Designing a minibinder against heat shock protein HspQ

The target is heat shock protein HspQ from a Pseudomonadota bacterium; the sequence shown may be one domain of it.

Target sequence: MPDRMFAKFSLGQVVYHRDLKYRGVVVDVDPMFLGDGETASRAVSEDEPLDRPWYHVLGDGKEYVTYVSENRLSADESGEPVVHPSLMLFFKGYEGDHYIPRRIAN

The site combines several surfaces. Target strand residues V65, T66 and Y67 offer an open edge and, with F33 and A43, nonpolar surface. A helix brings E38, T39 and R42. Acidic D28, D30 and D36 lie to one side, and a loop carries K62 and Y64. The binder is a 79-residue protein built mostly of strands.

Starting binder sequence: DDRPRIILEEGQLVIVTPPDPDEPLRLTVDVDGRDVDVTIDPLDDGEEQTVRVDGVEVTARRRERRGRVVYDLFIRRLR

Backbone model:
């Protein structure tokens, strides 16, 4: 059995991309890599684990979403908020060290 | 018509939501402070396109996520 059945990071959690050196906020989590086609094959290095969580991230100072392997992320230790124009589309507030997701109606 | 401004960083996969999926997706790629304008033709769902301009390659794939059209982008510097 794989020993990583659960995601390390949660919606609204501030994370740090260790390789590209940016902080960001998790806005969605996939249990495994869900990319497809040539775009995905170009983006995924041979070292990327495709059977573990991948995260949709609003990067601090960016205007777009990045899709990032769990292996590239760590928890942010700065406690600072993130600047991203899409934050209020996903979150209703910030409580000290994390963002509060908007309720999704089902 | 604000177009997304994407900072070129090696190895990153970017997701954008086109404002109108029936129109070309227009991007500005920031390559070390230099702006490169890229246009992706309207794609059908699941379709991919690679565009090469001014030393930048953009590979784009249209897909649906949670009922919305998105474009997955991989951007790299050409040699």
């Amino acid at each position: 059995m794989p020993d990583r059945m659960f995601a390390k990071f949660s919606l609204g959690q501030v994370v740090y991309h260790r390789d590209l050196k940016y902080r960001g906020v998790v806005v969605d989590v996939d249990p495994m890599f869900l990319g497809d086609g040539e775009t995905a094959s170009r983006a995924v290095s041979e070292d990327e684990p495709l059977d573990r969580p991948w995260y949709h991230v609003l990067g601090d100072g960016k205007e777009y979403v990045t899709y990032v392997s769990e292996n590239r992320l760590s928890a942010d230790e700065s406690g600072e908020p993130v600047v991203h124009p899409s934050l209020m589309l996903f979150f209703k507030g910030y409580e000290g060290d994390h963002y509060i997701p908007r309720r999704i109606a089902n | 018509d604000d177009r997304p401004r994407i900072i070129l960083e090696e190895g990153q996969l970017v997701i954008v939501t086109p404002p109108d999926p029936d129109e070309p997706l227009r991007l500005t790629v920031d390559v070390d402070g230099r702006d490169v304008d890229v246009t992706i033709d309207p794609l059908d769902d699941g379709e991919e396109q690679t565009v090469r301009v001014d030393g930048v390659e953009v590979t784009a794939r249209r897909r649906e996520r949670r009922g919305r059209v998105v474009y997955d982008l991989f951007i790299r510097r050409l040699r």

Every structure and every binding outcome below comes from computer prediction, not from an experiment. Each design is compared with the parent, the best design so far.

1. The first design is D1Q/Q12E. D1 has no steady contact with the target. Q12, in a loop, only grazes target L20, Y22, Y64 and T66. What does a negative charge at position 12 do here? Result: The design ranks higher than the starting design and becomes the parent. E12 now rests against L20, Y22 and T66 and hydrogen-bonds to Y22, while nearby E9 loses its salt bridge with target K62. The new hydrogen bond may explain the gain, though the two mutations were not separated.

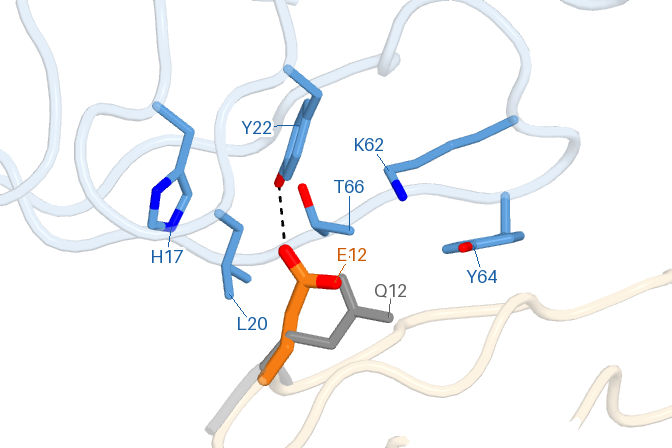
Q12E with target residues H17, L20, Y22, K62, Y64 and T66; the old side chain is gray, the new one orange and the target blue. Here and below, any dashes link polar atoms that lie close in one sampled model; the discussion ignores those that don't recur across predictions.

2. Now L13Y/I15W, on the strand that pairs with the target's edge. L13 touches T39, A40, A43 and Y67, and I15 touches V65 and Y67; both also form backbone-to-backbone hydrogen bonds, with Y67 and V65 respectively. Can this strand carry two large aromatics? Result: It is predicted to bind worse, so the parent stays. Y13 reaches F33 but loses A43 and the backbone bond to Y67. W15 gains a hydrogen bond to H56 but loses Y67. The added bulk probably disturbs the strand's fit.

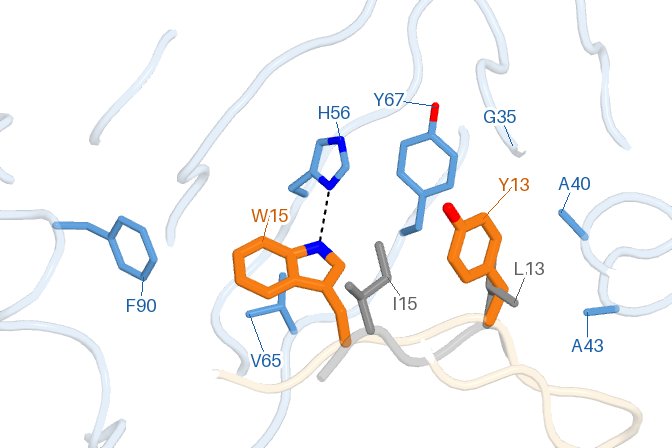
L13Y and I15W with target residues G35, A40, A43, H56, V65, Y67 and F90.

3. The next design is E9D/E12Q/V14L/D30E. E9 lies against L20, E12 holds the contacts described above, V14 covers Y64, and D30 touches nothing steadily. Are four conservative swaps harmless? Result: This design is predicted to bind far more weakly, and the parent is kept. The model no longer places these residues reliably against the target, so no contacts can be compared and no single mutation can be blamed.

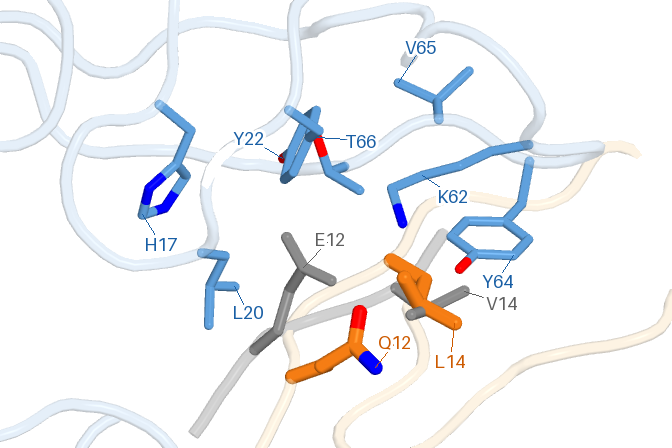
E12Q and V14L with target residues H17, L20, Y22, K62, Y64, V65 and T66.

4. D72N removes a negative charge from a strand residue that only brushes target T39. Does the charge matter? Result: The design ranks level with the parent, which stays. N72 still only brushes T39. Elsewhere, R63 picks up a salt bridge with D36 and F74 reaches T39, without a visible payoff. A residue with so little contact probably has little to give or lose.

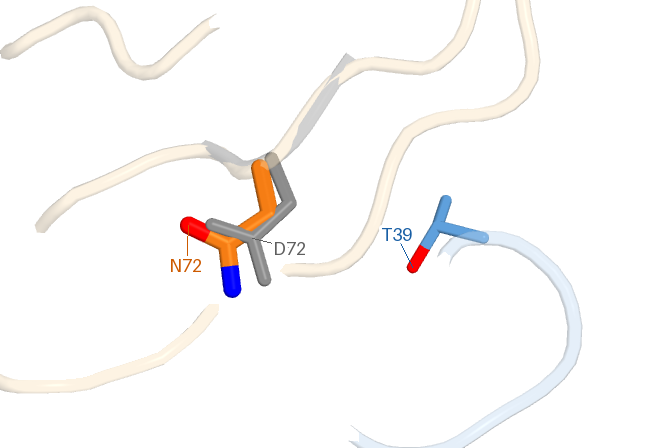
D72N with target residue T39.

5. Consider E10T/E48D/T59V/R66M. E10 grazes L20. E48, on a strand, hydrogen-bonds through its side chain to the backbone of E38 and T39 and to the T39 side chain. T59 touches T39 and hydrogen-bonds to R42, and R66 forms a salt bridge with D28. How much of this polar network survives? Result: Very little, and the design is predicted to bind far worse; the parent stays. D48 merely grazes E38, V59 touches only R42, and M66 cannot pair with D28. Lost polar contacts likely contribute, but the shares of the four mutations are unknown.

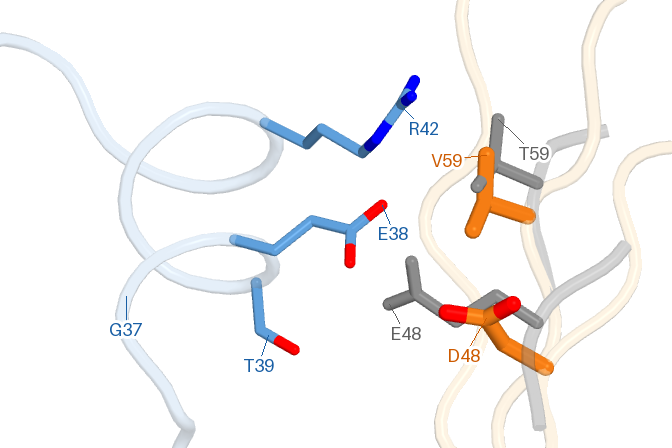
E48D and T59V with target residues G37, E38, T39 and R42.

6. L13I/I15T returns to the central strand, where both parent residues make nonpolar contacts and backbone bonds. Would smaller changes be tolerated? Result: The design ranks lower than the parent, which is retained. Both backbone bonds persist. I13 touches F33 and Y67 but not A43, while T15 loses its side-chain contacts with V65 and Y67. Threonine's smaller nonpolar surface may be part of the reason, but the pair was tested together.

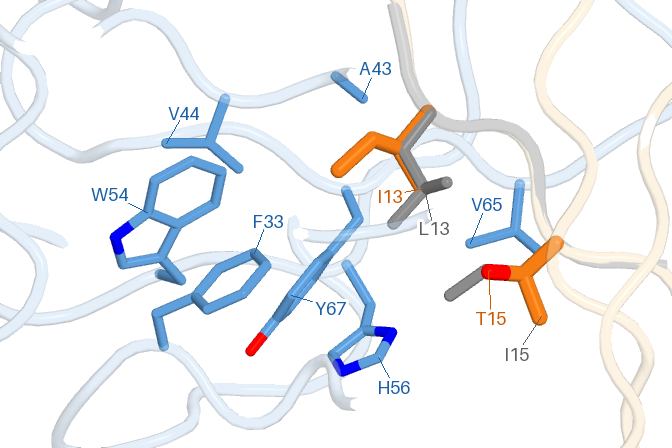
L13I and I15T with target residues F33, A43, V44, W54, H56, V65 and Y67.

7. E9Q is a single mutation in the loop near target L20 and K62. In the parent, E9 touches only L20. What might a neutral amide do instead? Result: It is predicted to bind more tightly, and E9Q is carried forward. Q9 keeps L20, hydrogen-bonds to that residue's backbone, and also hydrogen-bonds to K62. Those two polar contacts are the likely source of the gain.

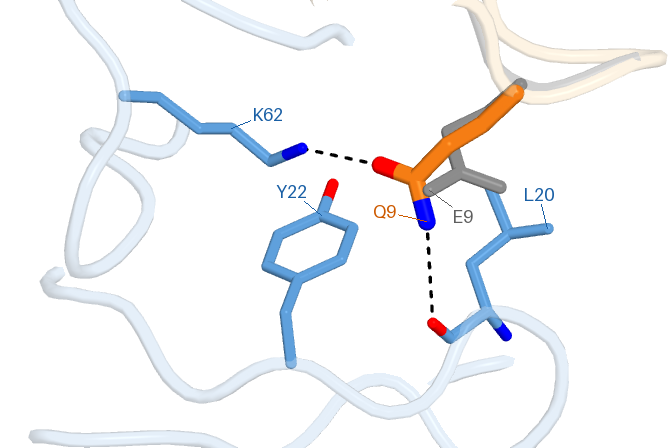
E9Q with target residues L20, Y22 and K62.

8. T59I swaps a strand residue that touches T39 and hydrogen-bonds to R42 for a larger, nonpolar one. Is the hydrogen bond worth more than the added surface? Result: Neither side wins: predicted binding is about the same, and the parent stays. I59 spreads over E38, T39 and R42 but loses the hydrogen bond. Some neighboring polar contacts also shift, so gains and losses may cancel.

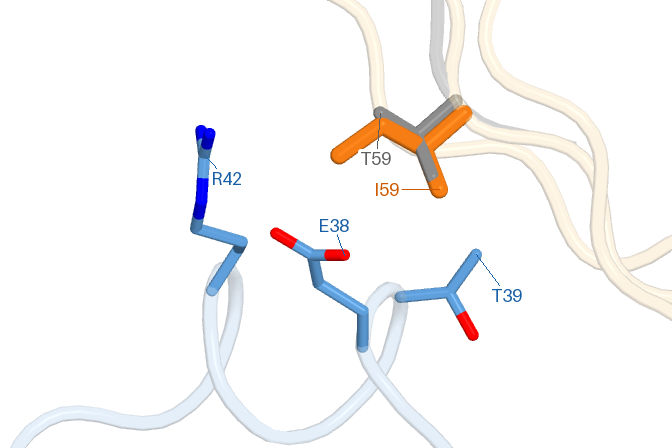
T59I with target residues E38, T39 and R42.

9. P4I/T59I adds a change at strand position 4, where P4 only skims target E63, to the mutation just seen. Does a second isoleucine help? Result: The design ranks about equal to its parent, which remains in place. I4 still only skims E63, and I59 now touches R42 alone. E48 gains a salt bridge with R42 but gives up its contacts with G37 and E38, a trade that may leave little net change.

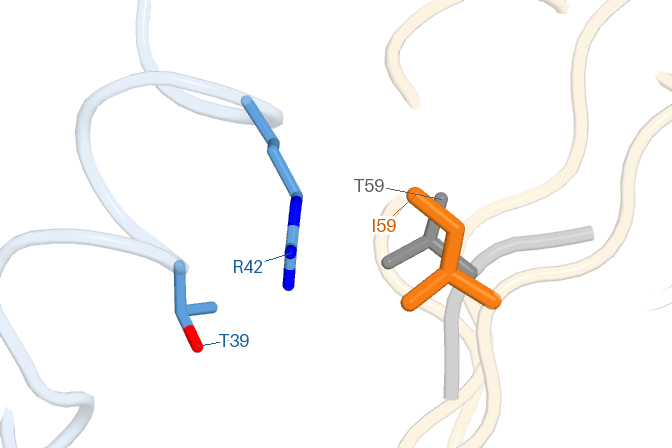
T59I with target residues T39 and R42.

10. D72N appears again, now on the parent carrying Q9. D72 still just brushes T39. Does the new background change the answer? Result: No clear difference is predicted, and the parent stays. N72 makes the same slight contact, R63 again pairs with D36, and E48 loses its hydrogen bond to the T39 side chain. As before, position 72 probably sits too far out to matter much.

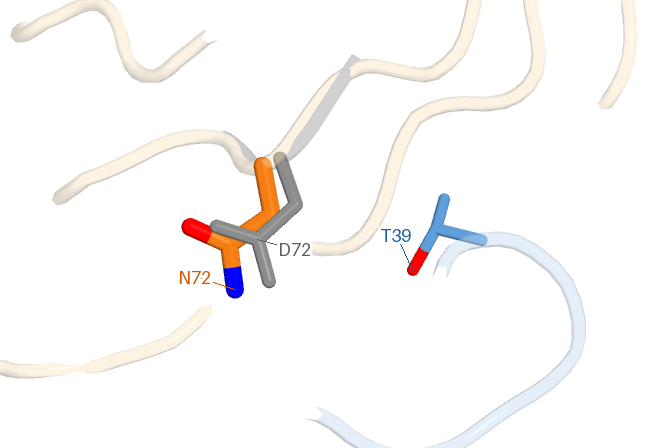
D72N with target residue T39, on the parent carrying Q9.

11. R61Y/F74K changes two strand residues. R61 lies against D36 and G37 and forms a salt bridge with D36; F74 covers R42 and A43. What if the charge goes to the other position? Result: The design is predicted to bind far more weakly, so the parent holds. Y61 still touches D36 and G37 but has no salt bridge. K74 touches only A43, and its positive charge suits a place near R42 poorly. Either mutation could be responsible.

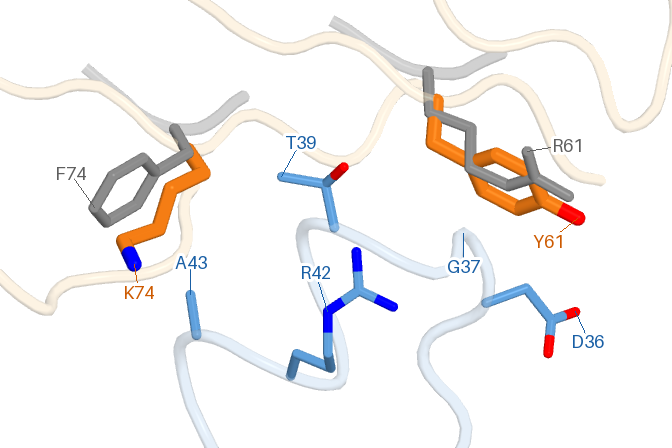
R61Y and F74K with target residues D36, G37, T39, R42 and A43.

12. L13I/E48I pairs a mild swap on the central strand with the loss of a charged, hydrogen-bonding residue. L13 touches A43 and Y67; E48 holds E38 and T39 by hydrogen bonds. Which contacts remain? Result: This one ranks lower, and the parent is unchanged. I13 keeps its backbone bond and touches F33 and Y67, whereas I48 makes only faint contact with D36, E38 and T39. Isoleucine's side chain cannot hydrogen-bond, which may explain much of the loss.

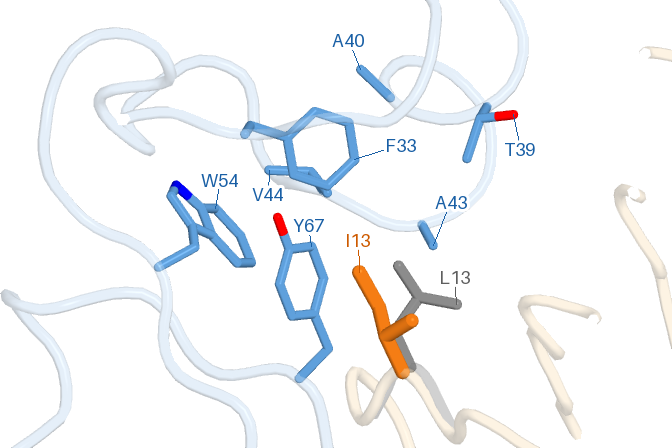
L13I with target residues F33, T39, A40, A43, V44, W54 and Y67.

13. I7T/A60I changes two strand residues. The backbone of I7 hydrogen-bonds to Y64, and A60 only grazes T39. Can a side-chain change disturb a backbone contact? Result: Here it may: the design is predicted to bind worse, and the parent stays. T7 barely meets Y64 and its backbone bond is gone, while I60 gains nothing. E12 also trades its hydrogen bond to Y22 for a salt bridge with K62. The lost backbone bond is a plausible cause, not an isolated one.

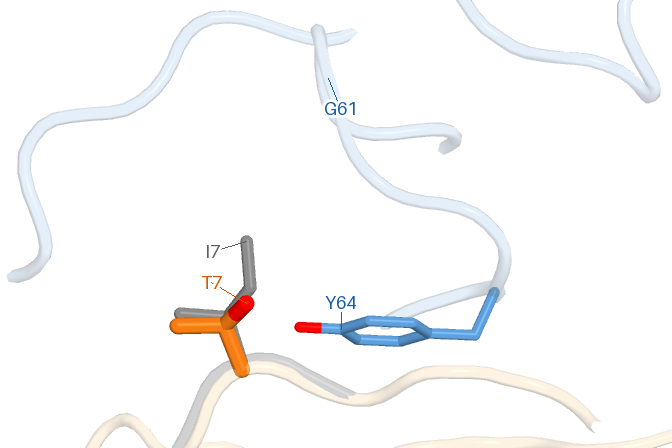
I7T with target residues G61 and Y64.

14. Q9R/T59I puts a positive charge where Q9 hydrogen-bonds to K62 and the L20 backbone, and again replaces T59, which touches T39 and bonds to R42. How will an arginine fare beside K62? Result: Predicted binding is far weaker, and the parent is kept. R9 loses Q9's contacts and sits near a like charge, while I59 covers E38, T39 and R42. Since T59I alone made little difference on an earlier parent, charge repulsion at position 9 is the likelier problem.

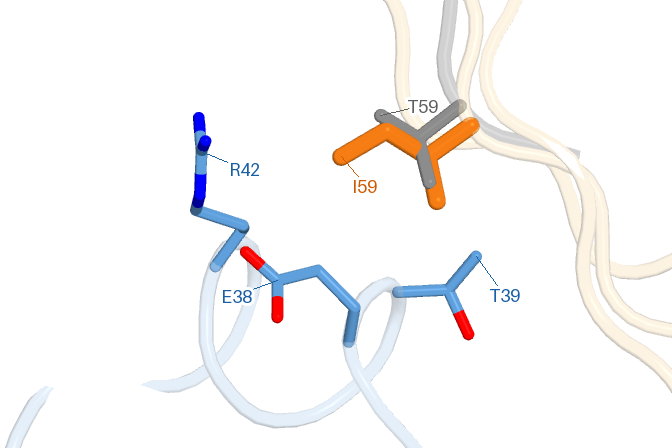
T59I with target residues E38, T39 and R42, in the design that also carries Q9R.

15. P4I/L13I/T59I/D72N combines four mutations already met. P4 skims E63, L13 touches A43 and Y67, T59 touches T39 and bonds to R42, and D72 brushes T39. Do they add up to anything together? Result: They do: the design ranks higher, and all four are carried forward. I13 covers F33, A43 and Y67 with its backbone bond intact, and I59 covers E38, T39 and R42. R63 pairs with D36, and F74 reaches T39. Broader nonpolar contact may be the reason, but no single mutation can take the credit.

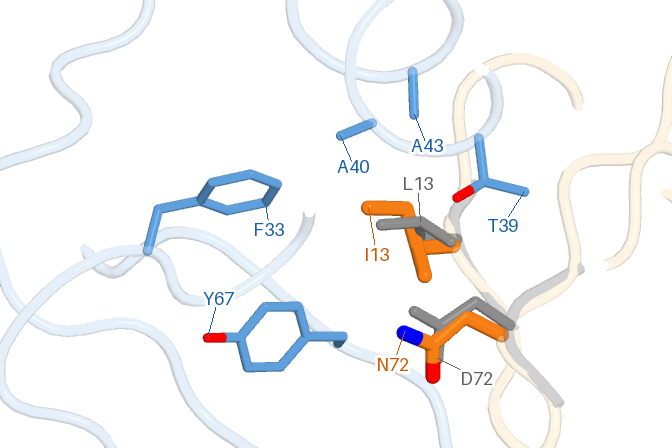
L13I and D72N with target residues F33, T39, A40, A43 and Y67.

16. E48L tests position 48 alone. E48 hydrogen-bonds to the backbone of E38 and T39, yet its negative charge lies close to that of E38. Would a neutral leucine be more comfortable? Result: It is predicted to bind less well, so the parent stays. L48 still touches E38 but has no hydrogen bonds, and neighboring I59 loses E38 and T39. The hydrogen bonds seem to be worth more than relief from the like charge.

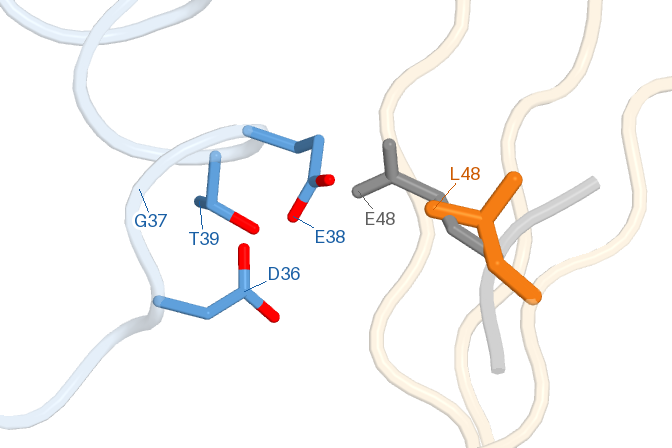
E48L with target residues D36, G37, E38 and T39.

17. Q9Y/E10P/V14I/V31A alters two loop residues and two strand residues. Q9 holds L20 and K62, E10 grazes L20, V14 covers Y64, and V31 has no steady contact. Can an aromatic replace the amide at position 9? Result: The design ranks below the parent, which stays. Y9 still touches L20 but loses both hydrogen bonds, P10 touches nothing steadily, and I14 still covers Y64. The loss at position 9 is a reasonable suspect, though four mutations changed together.

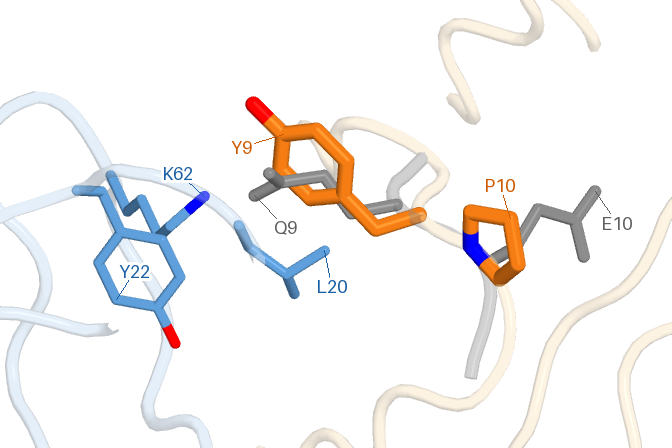
Q9Y and E10P with target residues L20, Y22 and K62.

The best design overall is the one from paragraph 15, predicted to bind far better than the starting design.

Final binder sequence: QDRIRIILQEGEIVIVTPPDPDEPLRLTVDVDGRDVDVTIDPLDDGEEQTVRVDGVEVIARRRERRGRVVYNLFIRRLR

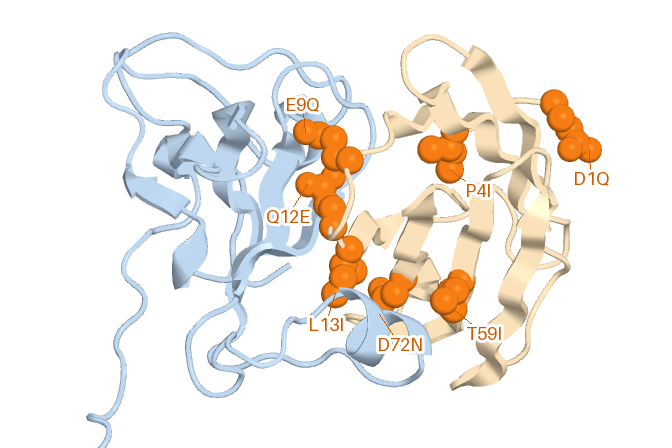
The whole final complex, with the target pale blue, the binder pale orange and the side chains that differ from the start as orange spheres.

What does this target want from a binder? The predictions favor a central strand that pairs with V65 and Y67 through its backbone and presents medium-sized nonpolar side chains. Isoleucine at 15 is the safest choice, since tryptophan and threonine there both came in weaker designs. At 13, leucine and isoleucine both appear in good designs, while tyrosine came in a weaker one.

The clearest polar lessons come from single mutations: glutamine at 9, facing L20 and K62, and glutamate at 48, hydrogen-bonding to the helix at E38 and T39. Arginine at 9 looks poor beside K62. Glutamate at 12, near Y22, is favored, but only from combined changes.

Arginines at 61, 65 and 66 suit the acidic D36, D28 and D30, and phenylalanine at 74 suits R42 and A43; designs that lost R61 and F74 together, or R66 among others, fared much worse. Position 59 accepts threonine or isoleucine, and positions 4 and 72 matter little on their own. The predictions advise against oversized aromatics on the central strand, positive charge near K62 or R42, and giving up the hydrogen bonds of E48.